The binder, an antibody Fv, covers a surface of strands and short loops on Gar1, an H/ACA RNA-protein complex protein from a Candidatus Bathyarchaeota archaeon. The structures and binding effects described here all come from computation, not measurement.

Target: MRRIGRVLHMSPSEKAVIKTSRPLRIGENVFDENKKFVGKVFDVFGPVRTPYVEVDVKNRRASDLIGKMLYQLPSKRKKRSKKRK

Starting design: VH: DVQLQESGPSLVKPSQTLSLTCSVTGDDFARRDWSWIRKFPGNRLEYMGYVSPSGKASYNPSLKSRISITRDTSKNQYYLDLNSVTTEDTATYYCANNRLAYWGQGTLVTVSA VL: DIVLTQSPATLSVTPGNSVSLSCRASQSIREFLHWYQQKSHESPRLLIKFASILESGIPSRFSGSGSGTDFTLSINSVETEDFGMYFCQQSYSSPVTFGGGTKLEIK

Backbone model:
Amino acid sequence: MRRIGRVLHMSPSEKAVIKTSRPLRIGENVFDENKKFVGKVFDVFGPVRTPYVEVDVKNRRASDLIGKMLYQLPSKRKKRSKKRK
Amino acid sequence: DVQLQESGPSLVKPSQTLSLTCSVTGDDFARRDWSWIRKFPGNRLEYMGYVSPSGKASYNPSLKSRISITRDTSKNQYYLDLNSVTTEDTATYYCANNRLAYWGQGTLVTVSA
Amino acid sequence: DIVLTQSPATLSVTPGNSVSLSCRASQSIREFLHWYQQKSHESPRLLIKFASILESGIPSRFSGSGSGTDFTLSINSVETEDFGMYFCQQSYSSPVTFGGGTKLEIK
């Protein structure tokens, strides 16, 4: 797993907010240190180089994650699944 | 372009429920949080709350138990209900997106006997 | 609640001159401070997001600076269309709060 950043605070919309330089896409899965699913990237905003990321946290409150490190799974090698026709 | 428009009555009597609708176009309505804000006479702004894609809402504690924010994704609309209003609820009501970058025109609601 | 204190309450300026508007937060909000303009009978218009990022379509004479508790909106060479109310808003913690506003008026 790759570190993406510690949760800085809970946003007013109750999302976990992280500042990161890692590339993240909206809808990407986010995990805790035990490889357990935390939630999905909800939005990416702020500075282009080190954006803020909101994570829509599932089954727990974002405030419970403040100070905890969150992770992404490493990109798998792309399958060569080009349309053959 | 995202567009939001408030609609509803401009006059509500004390003790009644203030009910407003926000119609949204030009965005992925189902995926976003949507907010209500009001501006009192004298230029004081108050964030009222939001509703999430799941239909869960969160409210300013100043309004707890009186406020309900709901949505109808099939209509691209979300709603404000404010119960038991008093003249102190007289304000211009705005709907807005999550980041408060896009606002409706605002609708003045007067609470008067 | 996080209190945002704006100063001055009113600022009179001759067009062409530059001004700075202050917003002070009651606790650190990092860079989660946004600036709005509101003219009479209009809805608020976002000018600056996250303390210093100019919103798309906003003239470059507007700029923002600060972090933590002290924030500044600067208008270089004020134009006649700039007169109106200016509000700061924090998105750091619930509930979202706004400053009391600064009225920018013609001298």
């Amino acid at each position: 797993m790759r570190r993406i950043g510690r949760v800085l605070h809970m946003s007013p919309s109750e999302k976990a907010v992280i500042k990161t330089s890692r590339p993240l896409r909206i809808g990407e899965n986010v995990f805790d240190e035990n490889k357990k699913f935390v939630g999905k990237v909800f939005d990416v905003f702020g500075p282009v180089r080190t954006p803020y990321v909101e994570v829509d946290v599932k089954n727990r409150r974002a405030s419970d994650l403040i100070g905890k490190m969150l992770y992404q799974l490493p990109s798998k090698r792309k399958k060569r699944s080009k349309k053959r026709k | 372009d995202v567009q939001l428009q408030e609609s509803g009555p401009s006059l509500v009597k004390p003790s009644q429920t203030l009910s407003l609708t926000c119609s949204v176009t030009g965005d992925d309505f189902a995926r976003r949080d949507w907010s209500w804000i009001r501006k009192f006479p004298g230029n004081r702004l108050e964030y009222m709350g939001y509703v999430s894609p799941s239909g869960k809402a969160s409210y300013n504690p100043s309004l707890k138990s009186r406020i309900s924010i709901t949505r109808d994704t099939s209509k691209n609309q979300y709603y404000l209900d404010l119960n038991s209003v008093t003249t102190e609820d007289t304000a211009t009501y705005y709907c807005a997106n999550n980041r408060l970058a896009y606002w409706g025109q605002g609708t003045l609601v007067t609470v008067s006997a | 609640d996080i209190v945002l204190t704006q100063s001055p309450a009113t600022l009179s300026v001759t067009p062409g001159n530059s001004v700075s508007l202050s917003c002070r937060a009651s606790q650190s909000i990092r860079e989660f401070l946004h600036w709005y303009q509101q003219k009479s009978h209009e809805s608020p218009r976002l000018l600056i997001k996250f303390a210093s990022i100019l919103e798309s379509g906003i003239p470059s004479r507007f700029s923002g600076s600060g972090s933590g508790t002290d924030f500044t909106l600067s208008i270089n060479s004020v134009e006649t269309e700039d007169f109106g109310m200016y509000f700061c808003q924090q998105s750091y913690s619930s509930p979202v709060t706004f400053g009391g506003g600064t009225k920018l008026e013609i001298k």

H: and L: mark the binder's heavy and light chains, each numbered sequentially rather than by an antibody scheme. Unprefixed residues are the target's.

## Variant 1

We begin with methionine in place of L:Arg30, which rests on Leu8, and tryptophan in place of L:Ser91, which grazes His9 and Pro12. The predicted effect is favorable, making this the working design. The methionine only brushes Leu8 and His9, while the tryptophan spreads over Ser11, Pro12, Phe45 and Glu54. Added packing may help, as may shedding a charge beside Leu8.

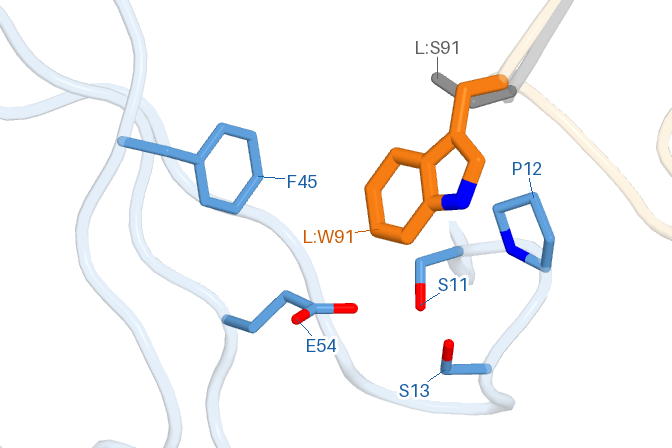
Tryptophan (orange) in place of L:Ser91 (gray), with target residues Ser11, Pro12, Phe45 and Glu54 in blue. Throughout, dashed lines are the polar contacts of just the one model drawn; the text counts only contacts that most of the models share.

## Variant 2

Phenylalanine goes in place of L:Tyr92, which lies against His9 and hydrogen-bonds to it through the backbone, and alanine in place of L:Ser93, which skims Met10 and Pro12. The pair seems binding-neutral in the model and is set aside. Phenylalanine keeps both His9 interactions, suggesting the tyrosine hydroxyl is dispensable.

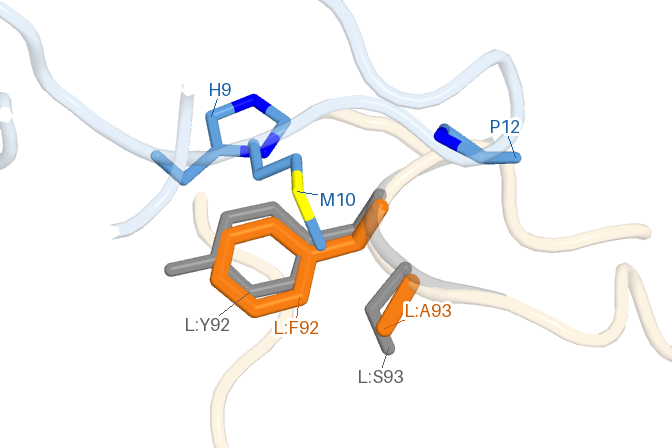
Phenylalanine in place of L:Tyr92 and alanine in place of L:Ser93, near His9, Met10 and Pro12.

## Variant 3

Glycine in place of H:Arg99, which salt-bridges Asp43 and leans on Phe45, comes with arginine in place of L:Ile53, which covers Gly46 and Pro47. Following these mutations, predicted binding is sharply reduced. Neither new residue holds a steady contact, so losing both a charge pair and a hydrophobic contact is the likely cost.

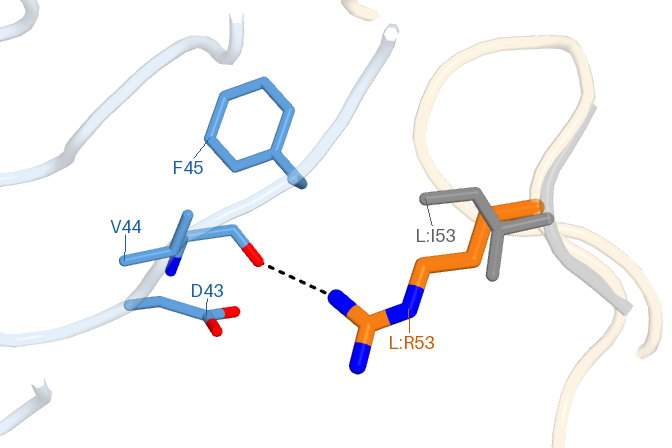
Arginine in place of L:Ile53, with Asp43, Val44 and Phe45, the old binder overlaid on the new pose.

## Variant 4

If we introduce phenylalanine in place of L:Tyr92, against His9, and alanine in place of L:Ser94, at the fringe of Pro12, the model shows steady binding. The working design stands. Contacts at both positions are preserved, so neither hydroxyl appears important.

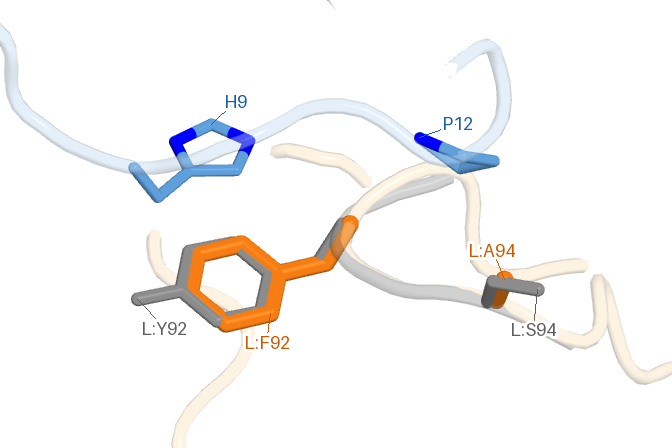
Phenylalanine in place of L:Tyr92 and alanine in place of L:Ser94, beside His9 and Pro12.

## Variant 5

The heavy chain takes leucine in place of H:Tyr50, which packs and hydrogen-bonds at Ser13, and alanine in place of H:Asn98, which grazes Ser13 and Glu54. The light chain takes leucine in place of L:Phe32, which meets His9, Val17 and Tyr52, and arginine in place of L:Ser94, near Pro12.

The prediction is essentially no effect, and none is kept. H:Leu50 retains only the packing, H:Ala98 loses contact and L:Leu32 reaches only Tyr52. A new salt bridge from L:Arg94 to Glu14 may offset these losses.

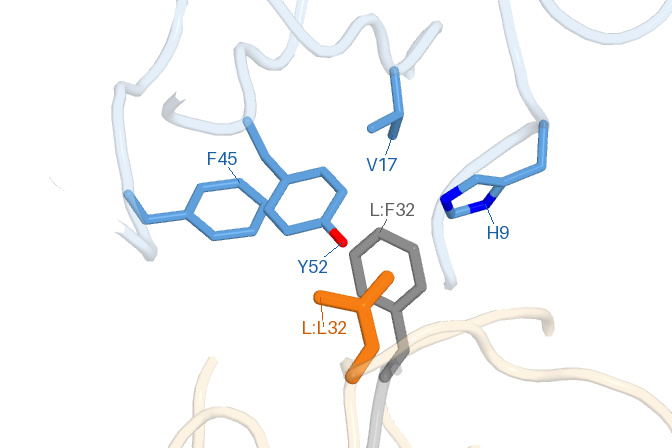
Leucine in place of L:Phe32, with His9, Val17, Phe45 and Tyr52.

## Variant 6

Here isoleucine goes in place of H:Asp33, which hydrogen-bonds to Ser13, salt-bridges Lys15 and touches Phe42. Serine returns in place of L:Trp91, which spans Ser11, Pro12, Phe45 and Glu54. This seems to help predicted binding and becomes the working design.

The isoleucine keeps only Phe42, the serine just brushes Pro12, and hydrogen bonds from H:Tyr50 to Ser13 and H:Ser58 to Glu14 disappear. Such losses do not explain a gain. Possibly a hydrocarbon suits Phe42 better than a carboxylate, which is costly to strip of water.

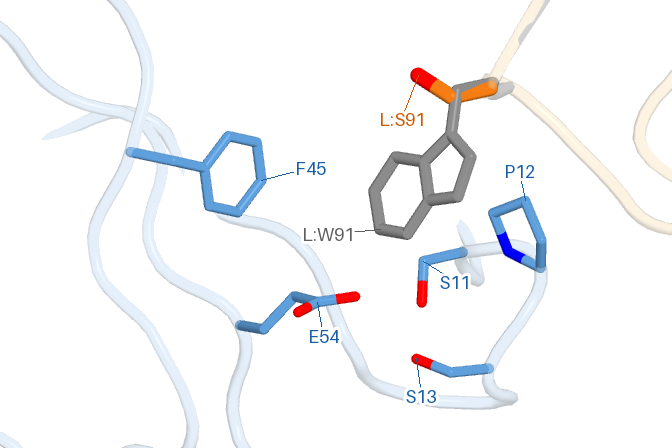
Serine in place of L:Trp91, with Ser11, Pro12, Phe45 and Glu54.

## Variant 7

We try threonine in place of both L:Ser91, near Pro12, and L:Tyr92, on His9. Following this change, computed binding is greatly reduced. L:Thr91 makes only glancing contacts, and L:Thr92 keeps the backbone hydrogen bond but not the packing. His9 probably favors a ring beside it.

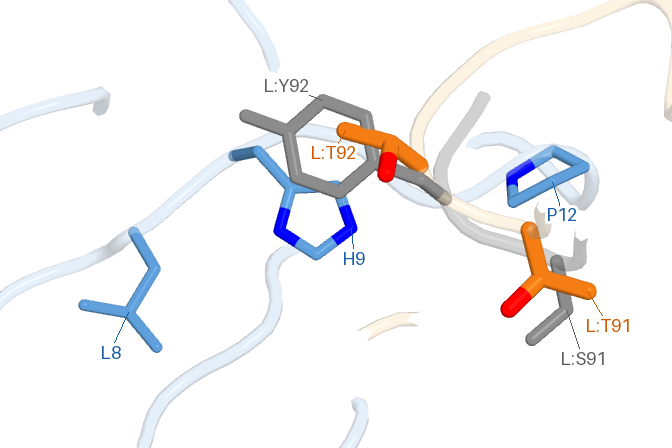
Threonine in place of L:Ser91 and L:Tyr92, near Leu8, His9 and Pro12.

## Variant 8

H:Arg99 now bridges Asp43 and Glu54 while resting on Phe45. If we introduce leucine in its place, with proline in place of L:Ser91 near Pro12, we see much looser predicted binding. The proline remains peripheral and the leucine finds no stable partner. A hydrophobic side chain apparently cannot replace the positive charge between these acids.

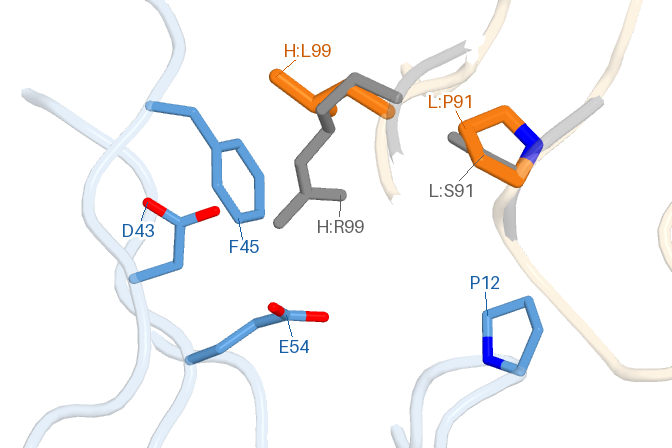
Leucine in place of H:Arg99 and proline in place of L:Ser91, with Pro12, Asp43, Phe45 and Glu54.

## Variant 9

Leucine in place of L:Phe32, which contacts His9, Val17 and Tyr52, is paired with asparagine in place of L:Ser94, near Pro12. The computed effect is unfavorable. The asparagine settles on Pro12, but leucine again reaches only Tyr52, and L:Ile53 leaves Gly46 and Pro47. Unlike in variant 5, no new salt bridge is there to compensate, which may explain the difference.

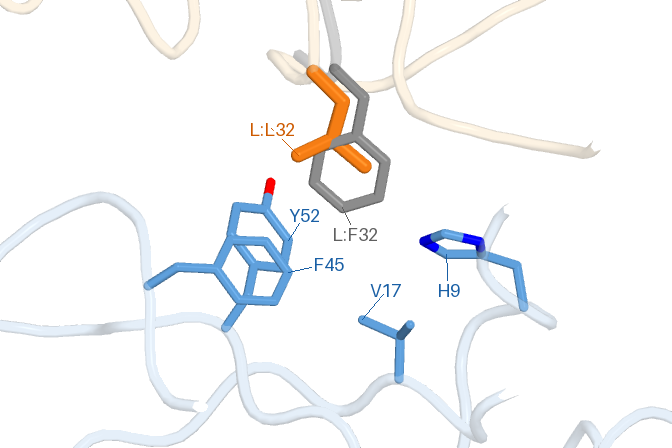
Leucine in place of L:Phe32, beside His9, Val17, Phe45 and Tyr52.

## Variant 10

Next is serine in place of H:Ile33, on Phe42, with tyrosine in place of L:Phe32, among His9, Val17 and Tyr52. This seems to hurt modelled binding badly. No reliable pose emerges, so contacts cannot say whether either added hydroxyl is responsible.

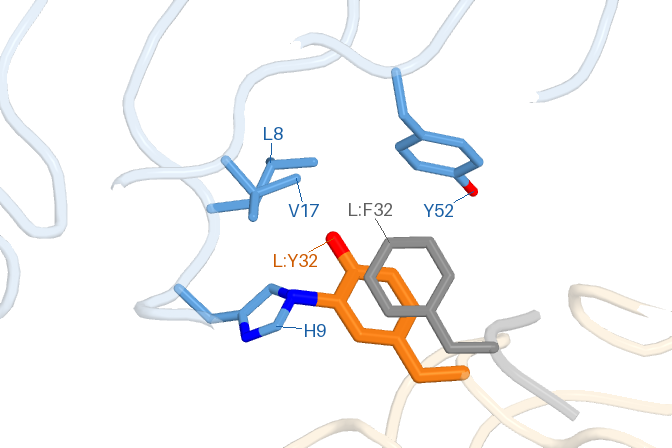
Tyrosine in place of L:Phe32, with Leu8, His9, Val17 and Tyr52.

## Variant 11

Isoleucine goes in place of L:Ser91 and tyrosine in place of L:Ser94, both at the edge of Pro12. Following these mutations, predicted binding falls steeply. The tyrosine packs against Pro12, the isoleucine hardly does, and L:Phe32 loses Val17. Branching close to the backbone, shared with threonine, might suit L:91 poorly.

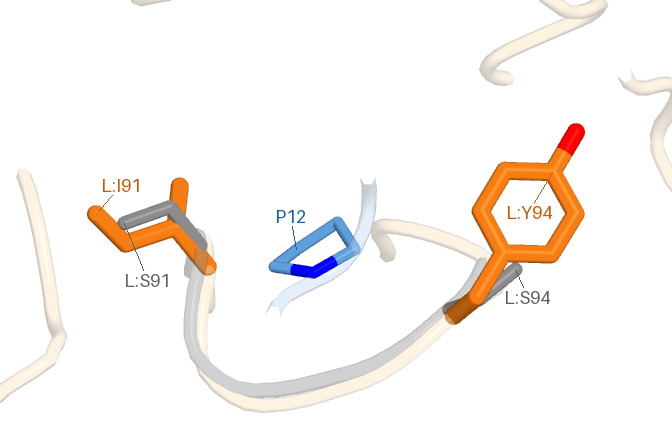
Isoleucine in place of L:Ser91 and tyrosine in place of L:Ser94, around Pro12.

## Variant 12

If we introduce leucine in place of L:Phe50, which covers Phe45 and Gly46, and lysine in place of L:Ser91, near Pro12, predicted binding holds steady. We keep neither. Leucine meets Phe45 and Tyr52 and lysine lies along Pro12, but H:Arg99 loses Phe45 and Glu54. Gains and losses may cancel.

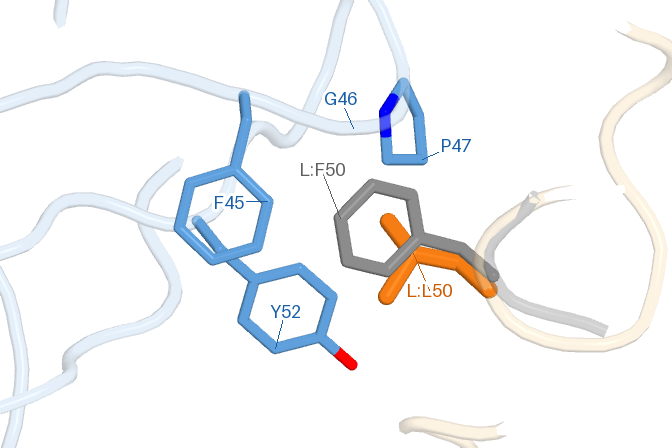
Leucine in place of L:Phe50, with Phe45, Gly46, Pro47 and Tyr52.

## Variant 13

This variant has threonine in place of H:Tyr50, on Ser13, and tyrosine in place of L:Ser93, which skims Met10 and Pro12. The prediction is unfavorable. Threonine seems too short to reach Ser13, and the new tyrosine only grazes Pro12. L:Met30 also loses Leu8, and L:Phe32 loses Val17.

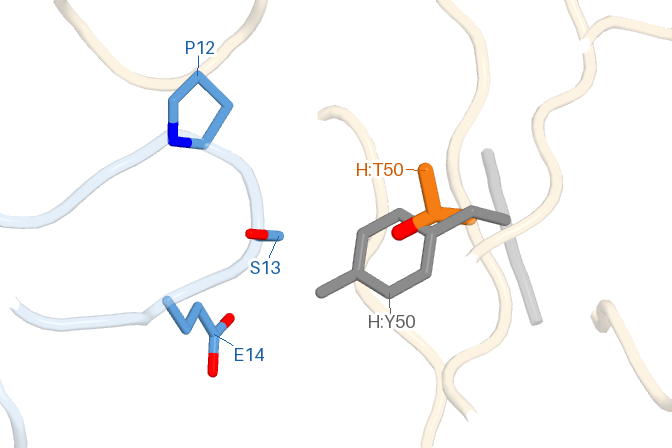
Threonine in place of H:Tyr50, near Pro12, Ser13 and Glu14.

## Variant 14

Asparagine goes in place of L:Phe50, on Phe45 and Gly46, and phenylalanine in place of L:Tyr92, on His9. With them comes alanine in place of both L:Ser93 and L:Ser94, which border Pro12. The set seems to help computed binding and becomes the working design.

Asparagine retains Phe45, phenylalanine retains His9, L:Ala93 stays peripheral and L:Ala94 now packs against Pro12. That small nonpolar contact may contribute, but the last three mutations looked neutral in earlier pairs, and none of the four can be credited alone.

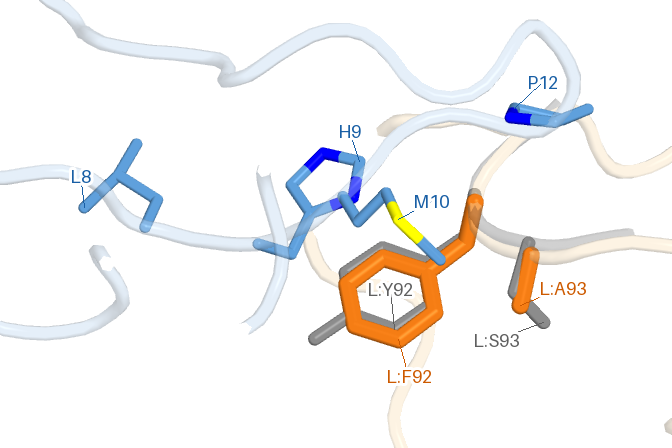
Phenylalanine in place of L:Tyr92 and alanine in place of L:Ser93, with Leu8, His9, Met10 and Pro12.

## Variant 15

We put alanine in place of H:Ile33, on Phe42, and asparagine in place of H:Tyr50, on Ser13. Following this pair, predicted binding is strongly reduced. Neither replacement maintains contact, probably because both fall short of the surface.

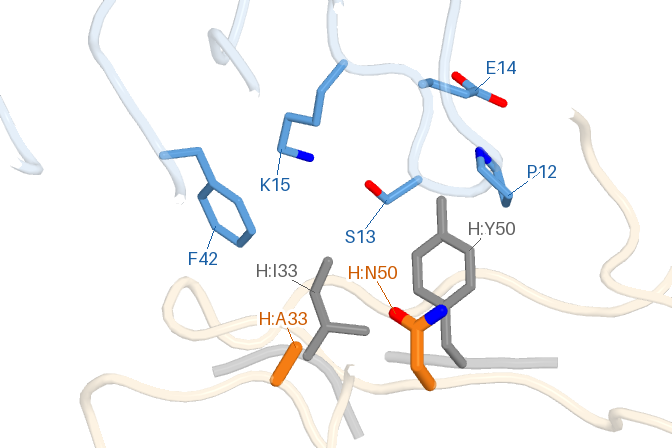
Alanine in place of H:Ile33 and asparagine in place of H:Tyr50, near Ser13, Lys15 and Phe42.

## Variant 16

If we introduce glycine in place of H:Ile33, on Phe42, and leucine in place of L:Glu31, which hydrogen-bonds to Tyr52, the model shows far looser binding. Glycine has no side chain to offer Phe42, and leucine, which merely brushes Tyr52, cannot replace the hydrogen bond. Either loss could matter.

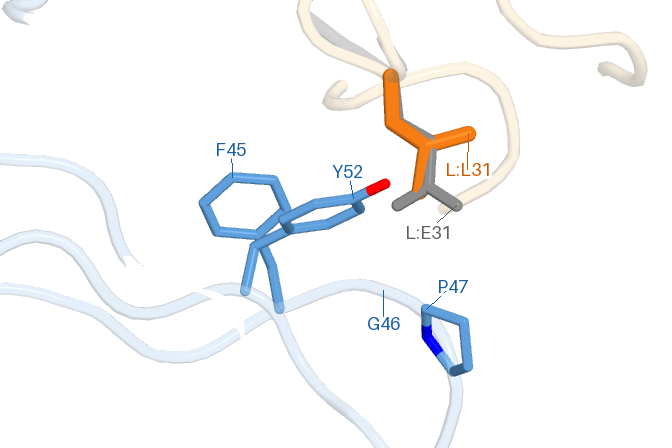
Leucine in place of L:Glu31, with Phe45, Pro47 and Tyr52, the old binder overlaid on the new pose.

## Variant 17

Arginine goes in place of H:Ile33, on Phe42, and aspartate in place of H:Arg99, the partner of Asp43, Glu54 and Phe45. They come with tyrosine in place of L:Phe92, on His9, and leucine in place of L:Ala94, on Pro12. The prediction is highly unfavorable, with no trustworthy pose. Repulsion is a plausible cause, since the aspartate would face two acids and the arginine would lie near Lys15.

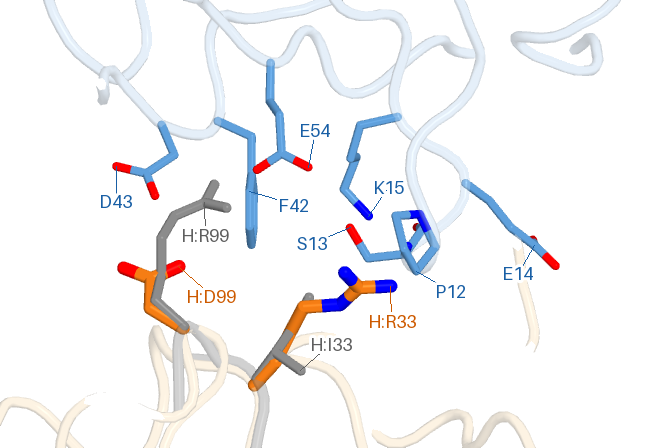
Arginine in place of H:Ile33 and aspartate in place of H:Arg99, overlaid on the earlier pose near Lys15, Phe42, Asp43 and Glu54.

## Variant 18

Threonine in place of L:Phe92, on His9, accompanies methionine in place of L:Ala93, which skims Met10 and Pro12. This seems to hurt predicted binding severely. Methionine only grazes Pro12, and threonine again keeps the backbone hydrogen bond without the packing. The repeat points toward the missing ring.

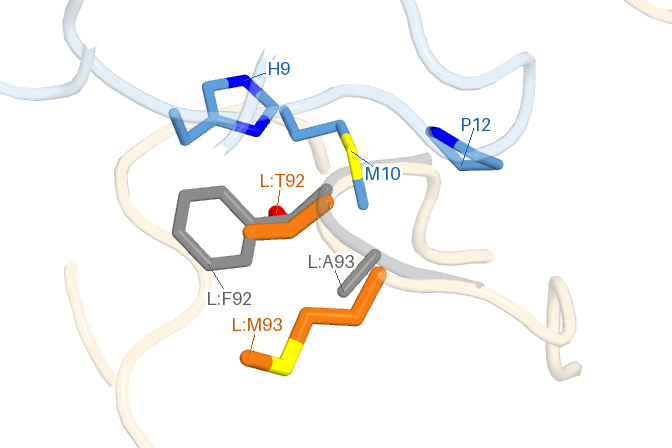
Threonine in place of L:Phe92 and methionine in place of L:Ala93, beside His9, Met10 and Pro12.

## What Gar1 wants from a binder

The best design is variant 14, carrying H:Ile33, L:Met30, L:Asn50, L:Phe92, L:Ala93 and L:Ala94. It is predicted to bind far better than the start, with a confidently modelled interface.

Final design: VH: DVQLQESGPSLVKPSQTLSLTCSVTGDDFARRIWSWIRKFPGNRLEYMGYVSPSGKASYNPSLKSRISITRDTSKNQYYLDLNSVTTEDTATYYCANNRLAYWGQGTLVTVSA VL: DIVLTQSPATLSVTPGNSVSLSCRASQSIMEFLHWYQQKSHESPRLLIKNASILESGIPSRFSGSGSGTDFTLSINSVETEDFGMYFCQQSFAAPVTFGGGTKLEIK

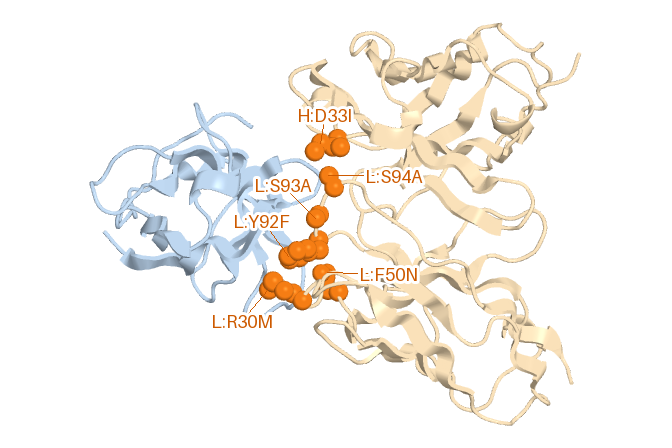
The final complex, with the target pale blue, the binder pale orange and side chains that differ from the start as orange spheres.

Mutations always came in groups, so single-position lessons are inferences. The predictions favor arginine at H:99 against Asp43, Glu54 and Phe45, isoleucine at H:33 on Phe42, and an aromatic ring at L:92 on His9. They also support phenylalanine at L:32 by His9 and Tyr52, and a side chain at H:50 large enough to reach Ser13.

Around this core, the best model has L:Met30 on Leu8, L:Glu31 hydrogen-bonded to Tyr52, L:Ile53 over Gly46 and Pro47, and L:Ala94 and L:Val96 against Pro12. L:50 meets Phe45 without needing a ring.

The predictions argue against removing or reversing the charge at H:99, a tiny residue or arginine at H:33, and threonine at L:92. Threonine, isoleucine and proline at L:91, and bulky residues at L:93, appear only in poorer variants. Extra contacts are not enough in themselves, since the best design does without both the tryptophan at L:91 and the salt bridge to Lys15.